A phenylalanine on a helix of the target, UPF0102 protein A2717_00100 from Candidatus Doudnabacteria, meets two aromatic framework residues of our starting nanobody. Nothing here is measured: structures and effects on binding all come from computer prediction.

Target: MNLGEQGERLVEQYYKQRGYKLLERNYIFPHGKQMGEIDLIFIKDQELVFVEVKARSSNQFGTPFEAVDFSKQRKLVKTAKLYLKTKPQFVDYNYRIDVAAVDIDNSENPVIILENAIEDLD

Starting nanobody: EVQLVESGGGLVEAGGSLRLSCVASGLDFSSSALAWFRQVPGQEREFVSHITSITGNTYYADSVKGRFTISRDNAKNAMYLQMNELKPDDTAVYYCAAQQIRPVGSTYYRMDYFWGQGTQVTVSS

Modelled complex:
């Protein structure tokens, strides 16, 4: 298992320990002439959680995140909405999009979550 | 209470320029990612530009690249959008937006979003 897969497995374990069930890994969905990609999709309590997994970073305020480009955020929203649209069993479900920062070499805190990192502005 | 207040909108002829300002209270812009969006009635909000909190990198929608410039003045807790070579298609309500990440524990964070009330820009032919 390569380092990228190890990081995603750590995120998967993080969510599973909190009662989430994994629905998809590395989901790819075409929308228009572009491909949308979602690293992990979970479900809990009639809510779908779409997760972008990225390498951990730090800043002067102690957070491991730099804010994601707004234009890239909107692409993730469109992909999540298309996933829900094609899955009639989820028609009444809410969703959110999280960002998970991973450092596989950090044994104390390998996974940090930015919950609801992307708002549906449309 | 967080408040973002836009100003600088108005009527301008095509080819002209405007400078929008956004001033915040209750929120420190120096620690926030900042953005401009715009909206035409009956359409979805459109991303215009943003500037990141840490690196200060700037990003632009293709439709405005080369004509618009985003900047910030942290001492004044303000953000600006310089709009040059304006076109009728730039007519919209322009919104100031801010993102702030706050901790909710040792391994958990939340994204907070803040929006201004908007300022109208009208570009006549």
């Amino acid at each position: 298992m390569n380092l990228g897969e190890q990081g995603e497995r750590l995120v998967e374990q993080y969510y599973k320990q909190r009662g989430y069930k994994l629905l998809e890994r590395n989901y790819i969905f075409p929308h228009g002439k572009q491909m949308g990609e979602i690293d992990l999709i979970f479900i809990k309590d009639q809510e779908l959680v779409f997760v972008e997994v990225k390498a951990r970073s730090s800043n002067q305020f102690g957070t491991p995140f730099e804010a994601v480009d707004f234009s890239k955020q909107r692409k993730l929203v469109k992909t999540a909405k298309l996933y829900l649209k094609t899955k009639p069993q989820f028609v009444d479900y809410n969703y959110r999009i999280d960002v998970a920062a991973v450092d596989i070499d950090n044994s104390e805190n390998p996974v940090i979550i930015l919950e609801n990192a992307i708002e549906d502005l449309d | 209470e967080v408040q973002l207040v836009e100003s600088g909108g108005g009527l301008v002829e095509a080819g002209g320029s405007l400078r929008l300002s956004c001033v915040a209270s209750g929120l420190d812009f120096s620690s926030s990612a900042l953005a401009w969006f715009r909206q035409v009635p009956g359409q979805e909000r459109e991303f215009v530009s943003h500037i990141t909190s840490i690196t200060g990198n700037t990003y632009y929608a293709d439709s405005v690249k080369g004509r618009f410039t985003i900047s910030r003045d942290n001492a004044k807790n303000a953000m600006y959008l310089q709009m040059n070579e304006l076109k009728p298609d730039d007519t919209a309500v322009y919104y100031c937006a801010a993102q702030q990440i706050r901790p909710v524990g040792s391994t958990y964070y939340r994204m907070d979003y803040f929006w201004g009330q908007g300022t109208q820009v009208t570009v006549s032919s």

Numbering runs sequentially along each chain. Substituted residues belong to the binder, and their contact partners to the target. Each mutant is built on, and compared with, the incumbent, the best design so far.

Problem: Ile54 in CDR2 touches Glu66. In CDR3, Met111 packs against Leu114, and Tyr113 hydrogen-bonds to the backbone of Ala117 and Ile118. What follows from Ile54→Leu, Met111→Asp and Tyr113→Gln?

Solution: The set is predicted to impair binding. No reliable pose emerges. Aspartate may suit the hydrophobic Leu114 poorly, but no substitution is isolated.

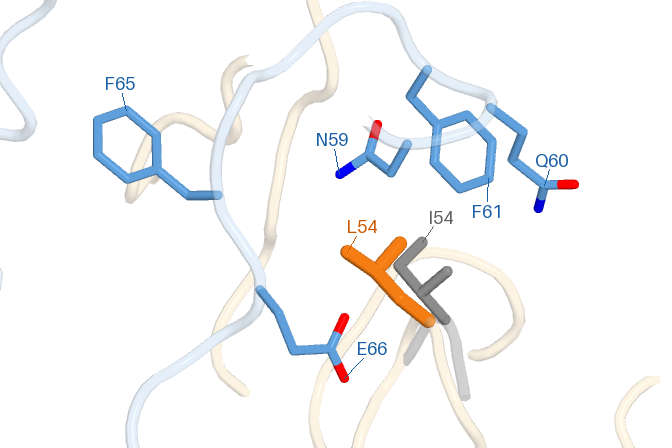
Ile54→Leu, overlaid on the earlier pose near target Phe61, Phe65 and Glu66, with the old side chain gray, the new orange and target residues blue. Dashes in these pictures mark polar contacts in a single prediction; the discussion ignores those that don't recur across predictions.

Problem: Thr107 in CDR3 hydrogen-bonds to Tyr14, touches Asn109 and pairs backbones with Ile113. What does Thr107→Trp do?

Solution: It is predicted to be harmful, leaving the placement uncertain. Losing the hydroxyl and adding bulk probably disturb this strand pairing.

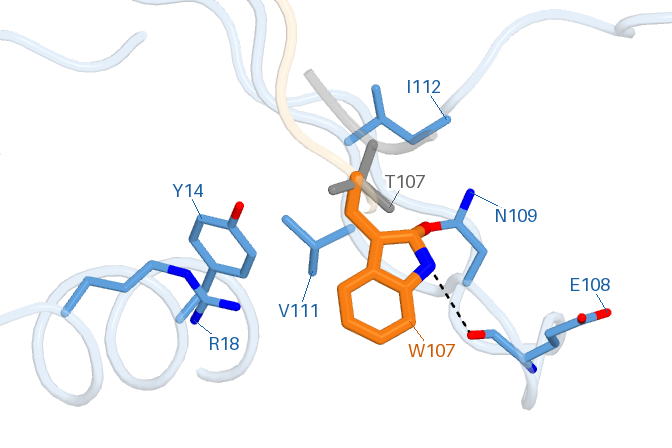
Thr107→Trp near target Tyr14, Arg18 and Asn109.

Problem: Tyr108 in CDR3 lies against Ile113 and Glu115, hydrogen-bonding to the latter. How does Tyr108→Lys fare?

Solution: The substitution is predicted to be harmless, and the incumbent stays. Lysine keeps the packing and forms a salt bridge with Glu115, perhaps offsetting lost CDR2 contacts with target Glu66.

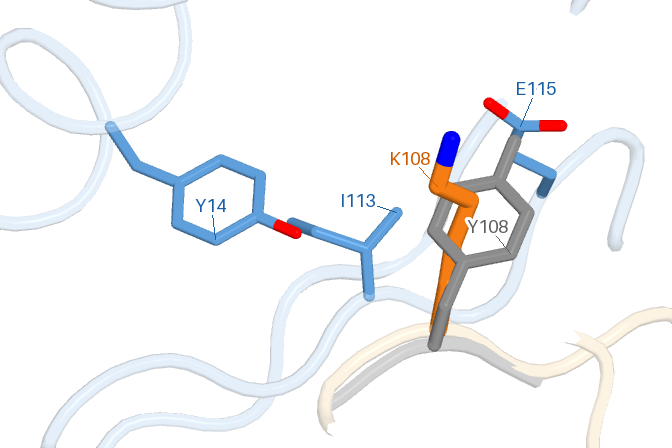
Tyr108→Lys beside target Tyr14, Ile113 and Glu115.

Problem: Ala35 in CDR1 has no steady partner, Ser53 in CDR2 makes a backbone hydrogen bond with Glu66, and Met111 touches Leu114. What about Ala35→Phe, Ser53→His and Met111→Ser?

Solution: Together they are predicted to impair binding, and no dependable complex appears. Serine may be too small to cover Leu114, though either other change could contribute.

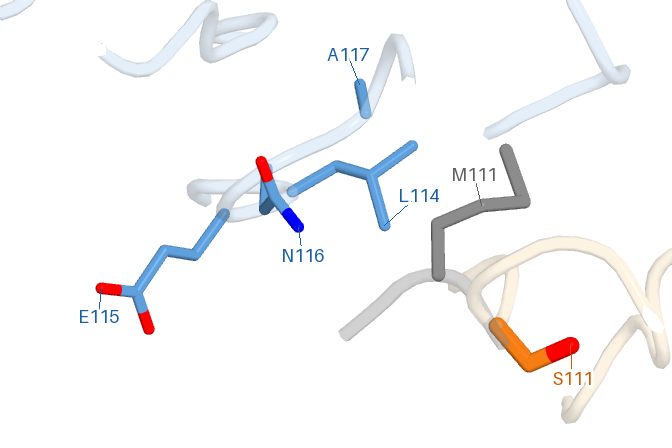
Met111→Ser, overlaid on the earlier pose near target Leu114 and Ala117.

Problem: Tyr113 packs on Glu119 and hydrogen-bonds to nearby backbone. What is the effect of Tyr113→Trp?

Solution: This mutant is predicted to impair binding. Its pose is unresolved; the double ring may be too large here.

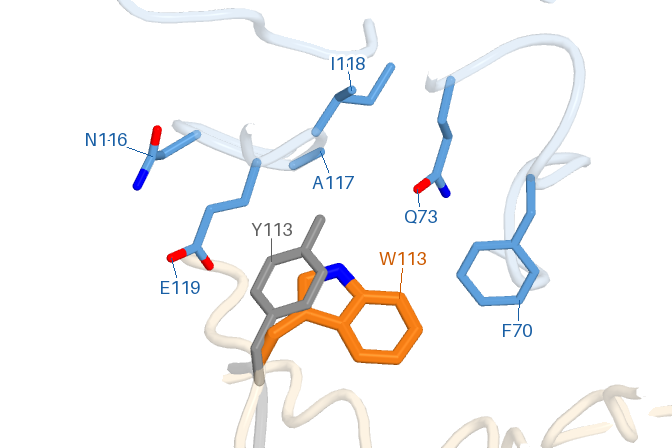
Tyr113→Trp near target Phe70, Ala117 and Glu119.

Problem: Tyr108 contacts Ile113 and Glu115. What happens with Tyr108→Asp?

Solution: Aspartate is predicted to be harmful, with no trustworthy placement. Since lysine is tolerated, the likely trouble is a short, negative side chain facing the negative Glu115.

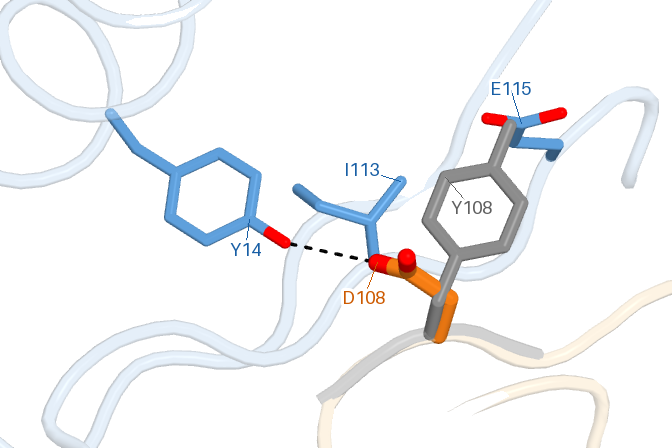
Tyr108→Asp beside target Ile113 and Glu115.

Problem: Ser31 in CDR1 has no steady partner. What does Ser31→Asn do?

Solution: It is predicted to be helpful, and the mutant becomes the incumbent. Asparagine has no steady partner either, so contacts do not explain the gain.

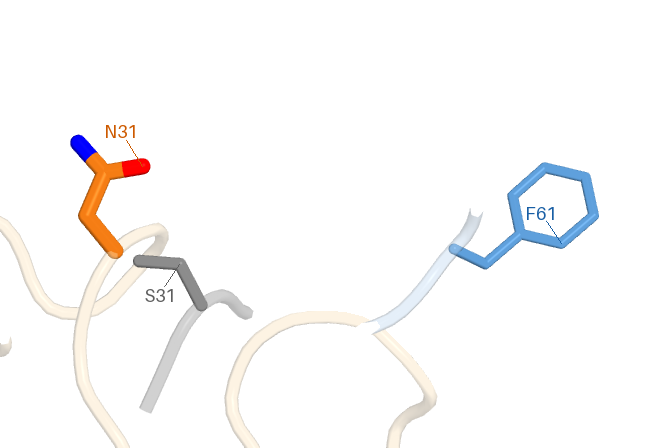
Ser31→Asn near target Phe61.

Problem: Gly105 and Ser106 in CDR3 lack steady contacts, while Tyr113 now hydrogen-bonds to the backbone of Asn116, Ala117 and Glu119. How do Gly105→Glu, Ser106→Pro and Tyr113→Phe fare?

Solution: They are predicted to improve binding, and all carry forward. Glu105 grazes Arg18, Pro106 brushes Tyr14, and Phe113 packs against Ala117, Ile118 and Glu119. Binder Glu44 gains a salt bridge with Arg74, and binder His50 and Gln99 reach Phe65. Packing may compensate for the lost hydroxyl, but credit cannot be divided.

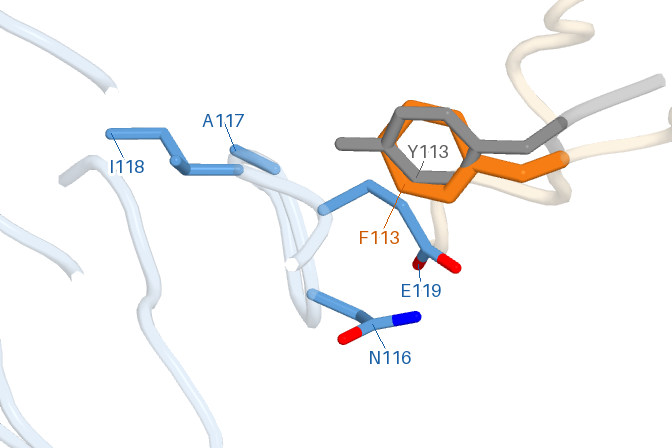
Tyr113→Phe beside target Ala117, Ile118 and Glu119.

Problem: In CDR2, Ser53 now lacks a steady partner and Tyr59 skims Glu66; Arg110 in CDR3 forms a salt bridge with Glu115. What about Ser53→Arg, Tyr59→Phe and Arg110→Leu?

Solution: The combination is predicted to be very harmful. The pose shifts, and neither Arg53 nor Phe59 holds a contact. Leu110 still touches Glu115, but that salt bridge and binder Glu44's bridge to Arg74 vanish, plausibly explaining the cost.

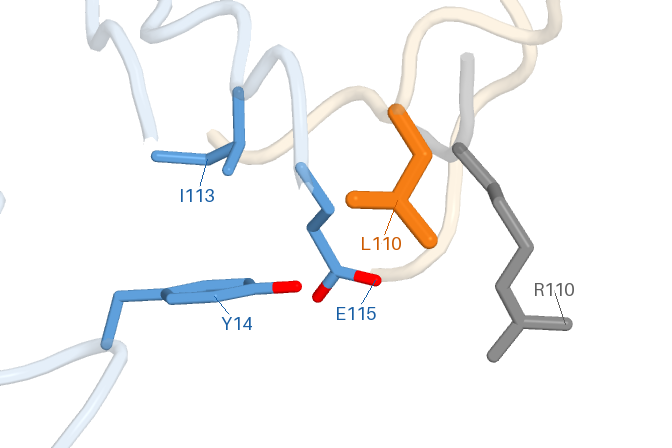
Arg110→Leu near target Glu115, with the old binder overlaid on the new pose.

Problem: Asp112 in CDR3 makes no lasting contact. What follows from Asp112→Ser?

Solution: This is predicted to be harmless, leaving the incumbent in place. Serine also lacks a partner, which probably explains the tolerance, although binder Phe113 loses touch with Ala117.

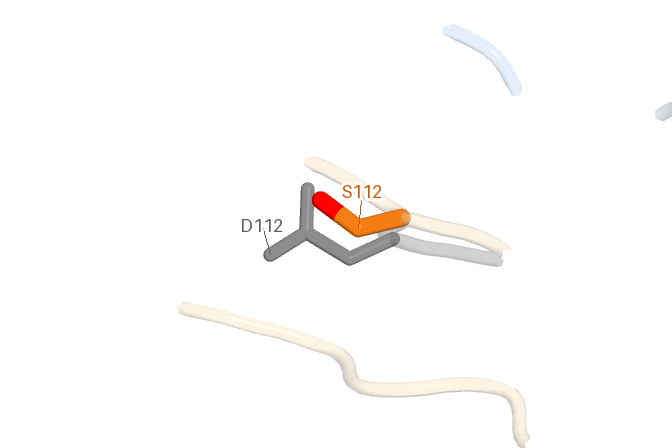
Asp112→Ser, with no target residue near enough to draw.

Problem: Tyr108 and Arg110 both engage Glu115, and Phe113 lies along Ala117, Ile118 and Glu119. What do Tyr108→Ser, Arg110→Ile and Phe113→Ile do?

Solution: They are predicted to impair binding severely, and no convincing pose remains. Removing both side-chain partners of Glu115 is a plausible cause, though Ile113 in the binder may contribute.

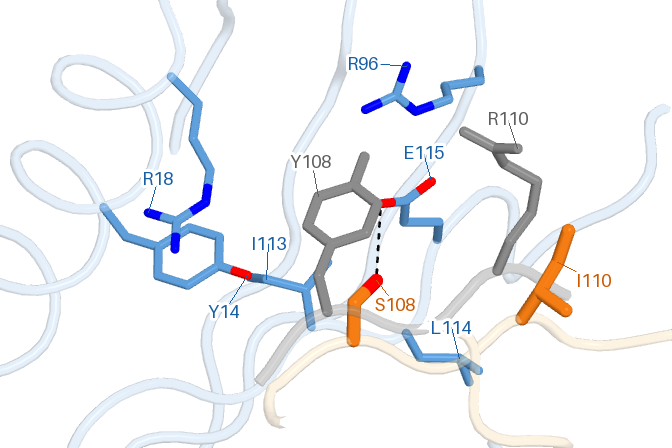
Tyr108→Ser and Arg110→Ile near target Tyr14, Ile113 and Glu115.

Problem: Ala98 in CDR3 lightly touches Phe65. How does Ala98→Lys fare?

Solution: Lysine is predicted to be very harmful. It finds no steady partner, and the binder shifts: its Phe37 leaves Phe70 and its Glu44 leaves Arg74, despite new packing elsewhere. A charge may be hard to accommodate near the aromatic Phe65.

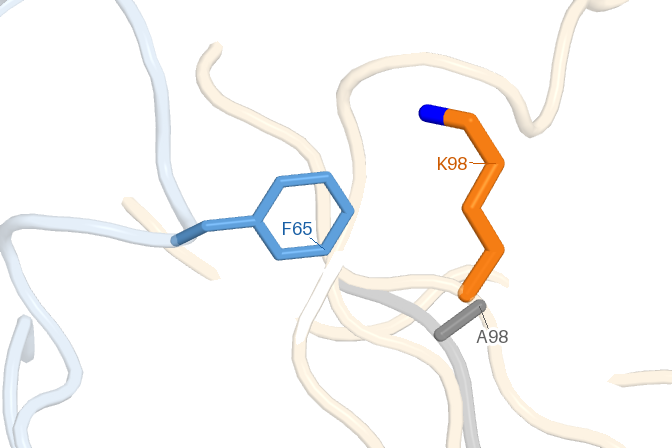
Ala98→Lys near target Phe65.

Problem: Ser53 has no steady partner, Ala98 grazes Phe65, and Tyr109 in CDR3 packs on Ile112 and Leu114 while pairing backbones with Ile113 and Glu115. What about Ser53→Pro, Ala98→Leu and Tyr109→Leu?

Solution: The trio is predicted to be harmless but is not adopted. Pro53 and Leu98 make no steady contacts, while Leu109 preserves tyrosine's. This suggests that hydrophobicity suffices at 109, and that charge matters more than size at 98.

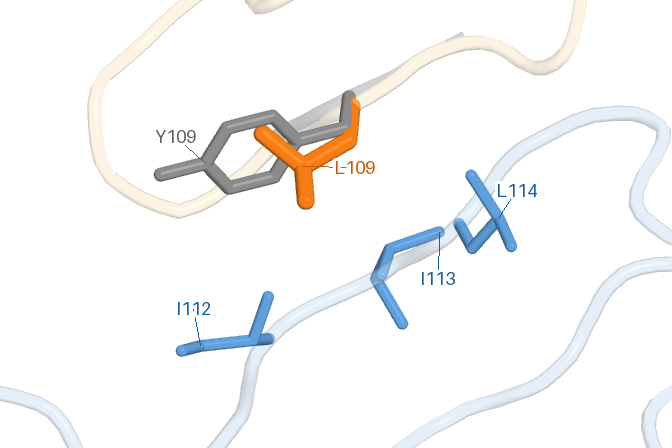
Tyr109→Leu beside target Ile112, Ile113 and Leu114.

Problem: Thr107 hydrogen-bonds to Tyr14, Tyr108 hydrogen-bonds to Glu115, and Tyr109 covers Ile112 and Leu114. What follows from Thr107→Ile, Tyr108→Leu and Tyr109→Lys?

Solution: These are predicted to impair binding. Backbone pairing survives, but Ile107 and Leu108 lose those hydrogen bonds, and Lys109 loses the hydrophobic packing. Strand pairing alone appears unable to make up the difference.

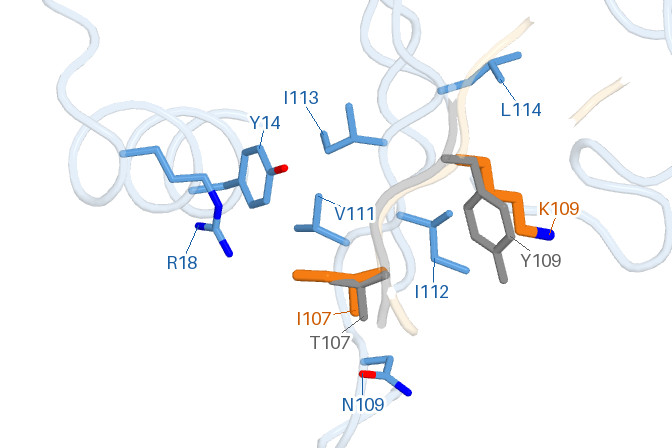
Thr107→Ile and Tyr109→Lys near target Tyr14, Ile112 and Leu114.

Problem: Leu34 in CDR1 lacks steady contacts, Glu105 brushes Arg18, and Phe113 packs along Ala117 to Glu119. How do Leu34→Phe, Glu105→Met and Phe113→Gly fare?

Solution: The mutant is predicted to impair binding greatly. Phe34 and Met105 hold no contacts, Gly113 only skims Glu119, and the shifted pose breaks binder Glu44's salt bridge. Lost packing at 113 is one likely contributor.

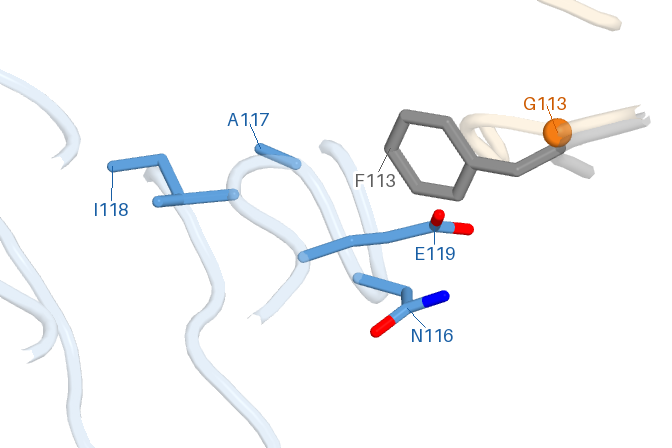
Phe113→Gly near target Ala117, Ile118 and Glu119.

Problem: Gln99 in CDR3 hydrogen-bonds to the backbone of Phe65, Thr107 bonds to Tyr14, and Met111 packs on Leu114 and Ala117. What do Gln99→Asn, Thr107→Leu and Met111→Leu do?

Solution: They are predicted to be very harmful, and the binder cannot be reliably placed. Shorter reach, a missing hydroxyl and added branching could each matter.

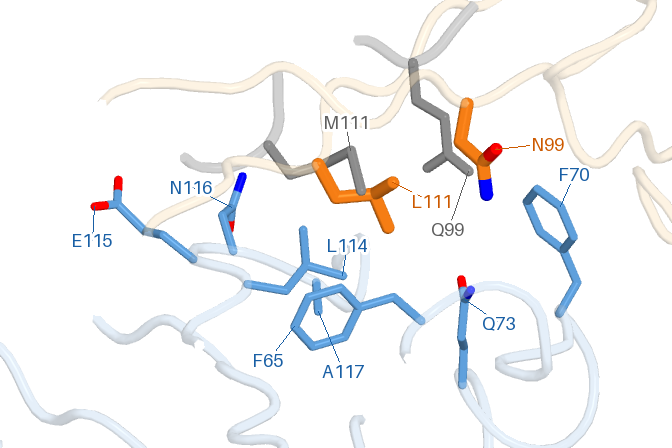
Met111→Leu and Gln99→Asn near target Phe65, Leu114 and Ala117.

Problem: Thr52 in CDR2 touches Glu66, Ile101 in CDR3 touches Leu114, and Phe113 lies along Ala117 to Glu119. What about Thr52→Tyr, Ile101→Pro and Phe113→Met?

Solution: The set is predicted to improve binding greatly and becomes the incumbent. In a shifted pose, Tyr52 packs on Phe65 and Glu66 and hydrogen-bonds to the backbone of Glu66 and Val68. Pro101 meets Phe65, Met113 touches Phe70 and Glu119, and binder Gln99 moves from Phe65 to Phe70. Better coverage of both target phenylalanines may explain the joint gain.

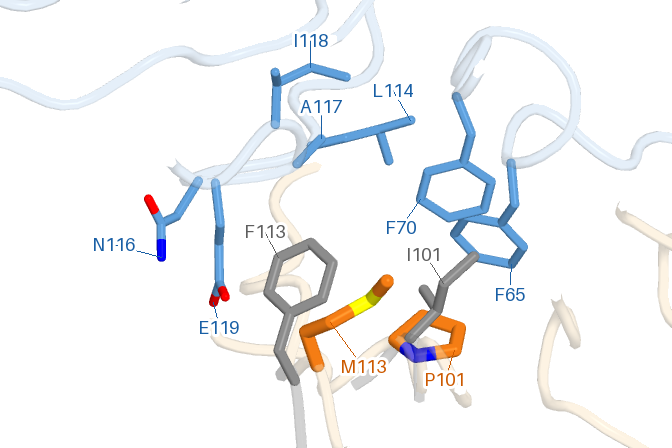
Phe113→Met and Ile101→Pro near target Phe65, Phe70 and Glu119.

This mutant is the best overall, with a confidently modelled interface and predicted binding far better than the start. Its net substitutions are Ser31→Asn, Thr52→Tyr, Ile101→Pro, Gly105→Glu, Ser106→Pro and Tyr113→Met.

Final nanobody: EVQLVESGGGLVEAGGSLRLSCVASGLDFSNSALAWFRQVPGQEREFVSHIYSITGNTYYADSVKGRFTISRDNAKNAMYLQMNELKPDDTAVYYCAAQQPRPVEPTYYRMDMFWGQGTQVTVSS

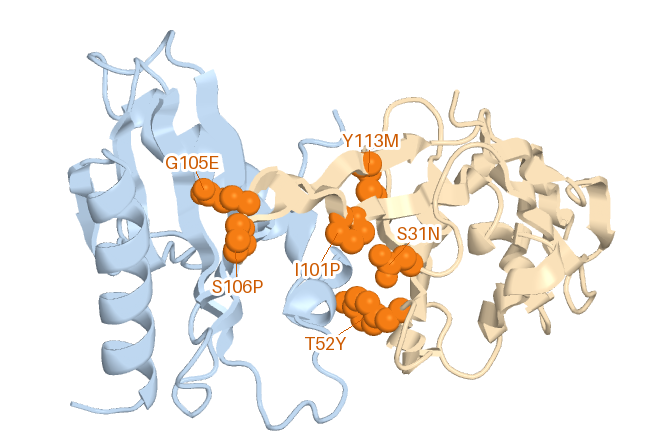
The final complex, with the target pale blue, the binder pale orange and side chains differing from the start as orange spheres.

The predictions favor a CDR3 that pairs with the target strand at Ile113 and Glu115. Along it, they favor binder threonine at 107 for Tyr14, tyrosine or lysine at 108 and arginine at 110 for Glu115, and tyrosine or leucine at 109 with methionine at 111 over Leu114.

Around target Phe65 and Phe70, they favor binder Tyr52, Pro101 and Met113 together, supported by framework Phe37 and Phe47. At the edges, binder Glu44 and Glu105 pair with target Arg74 and Arg18.

The clearest things to avoid in the binder are tryptophan at 107 or 113, aspartate at 108 and lysine at 98. Replacing Arg110 or Met111, or removing the side chain at 113, also looks unfavorable, though that evidence comes only from combined substitutions.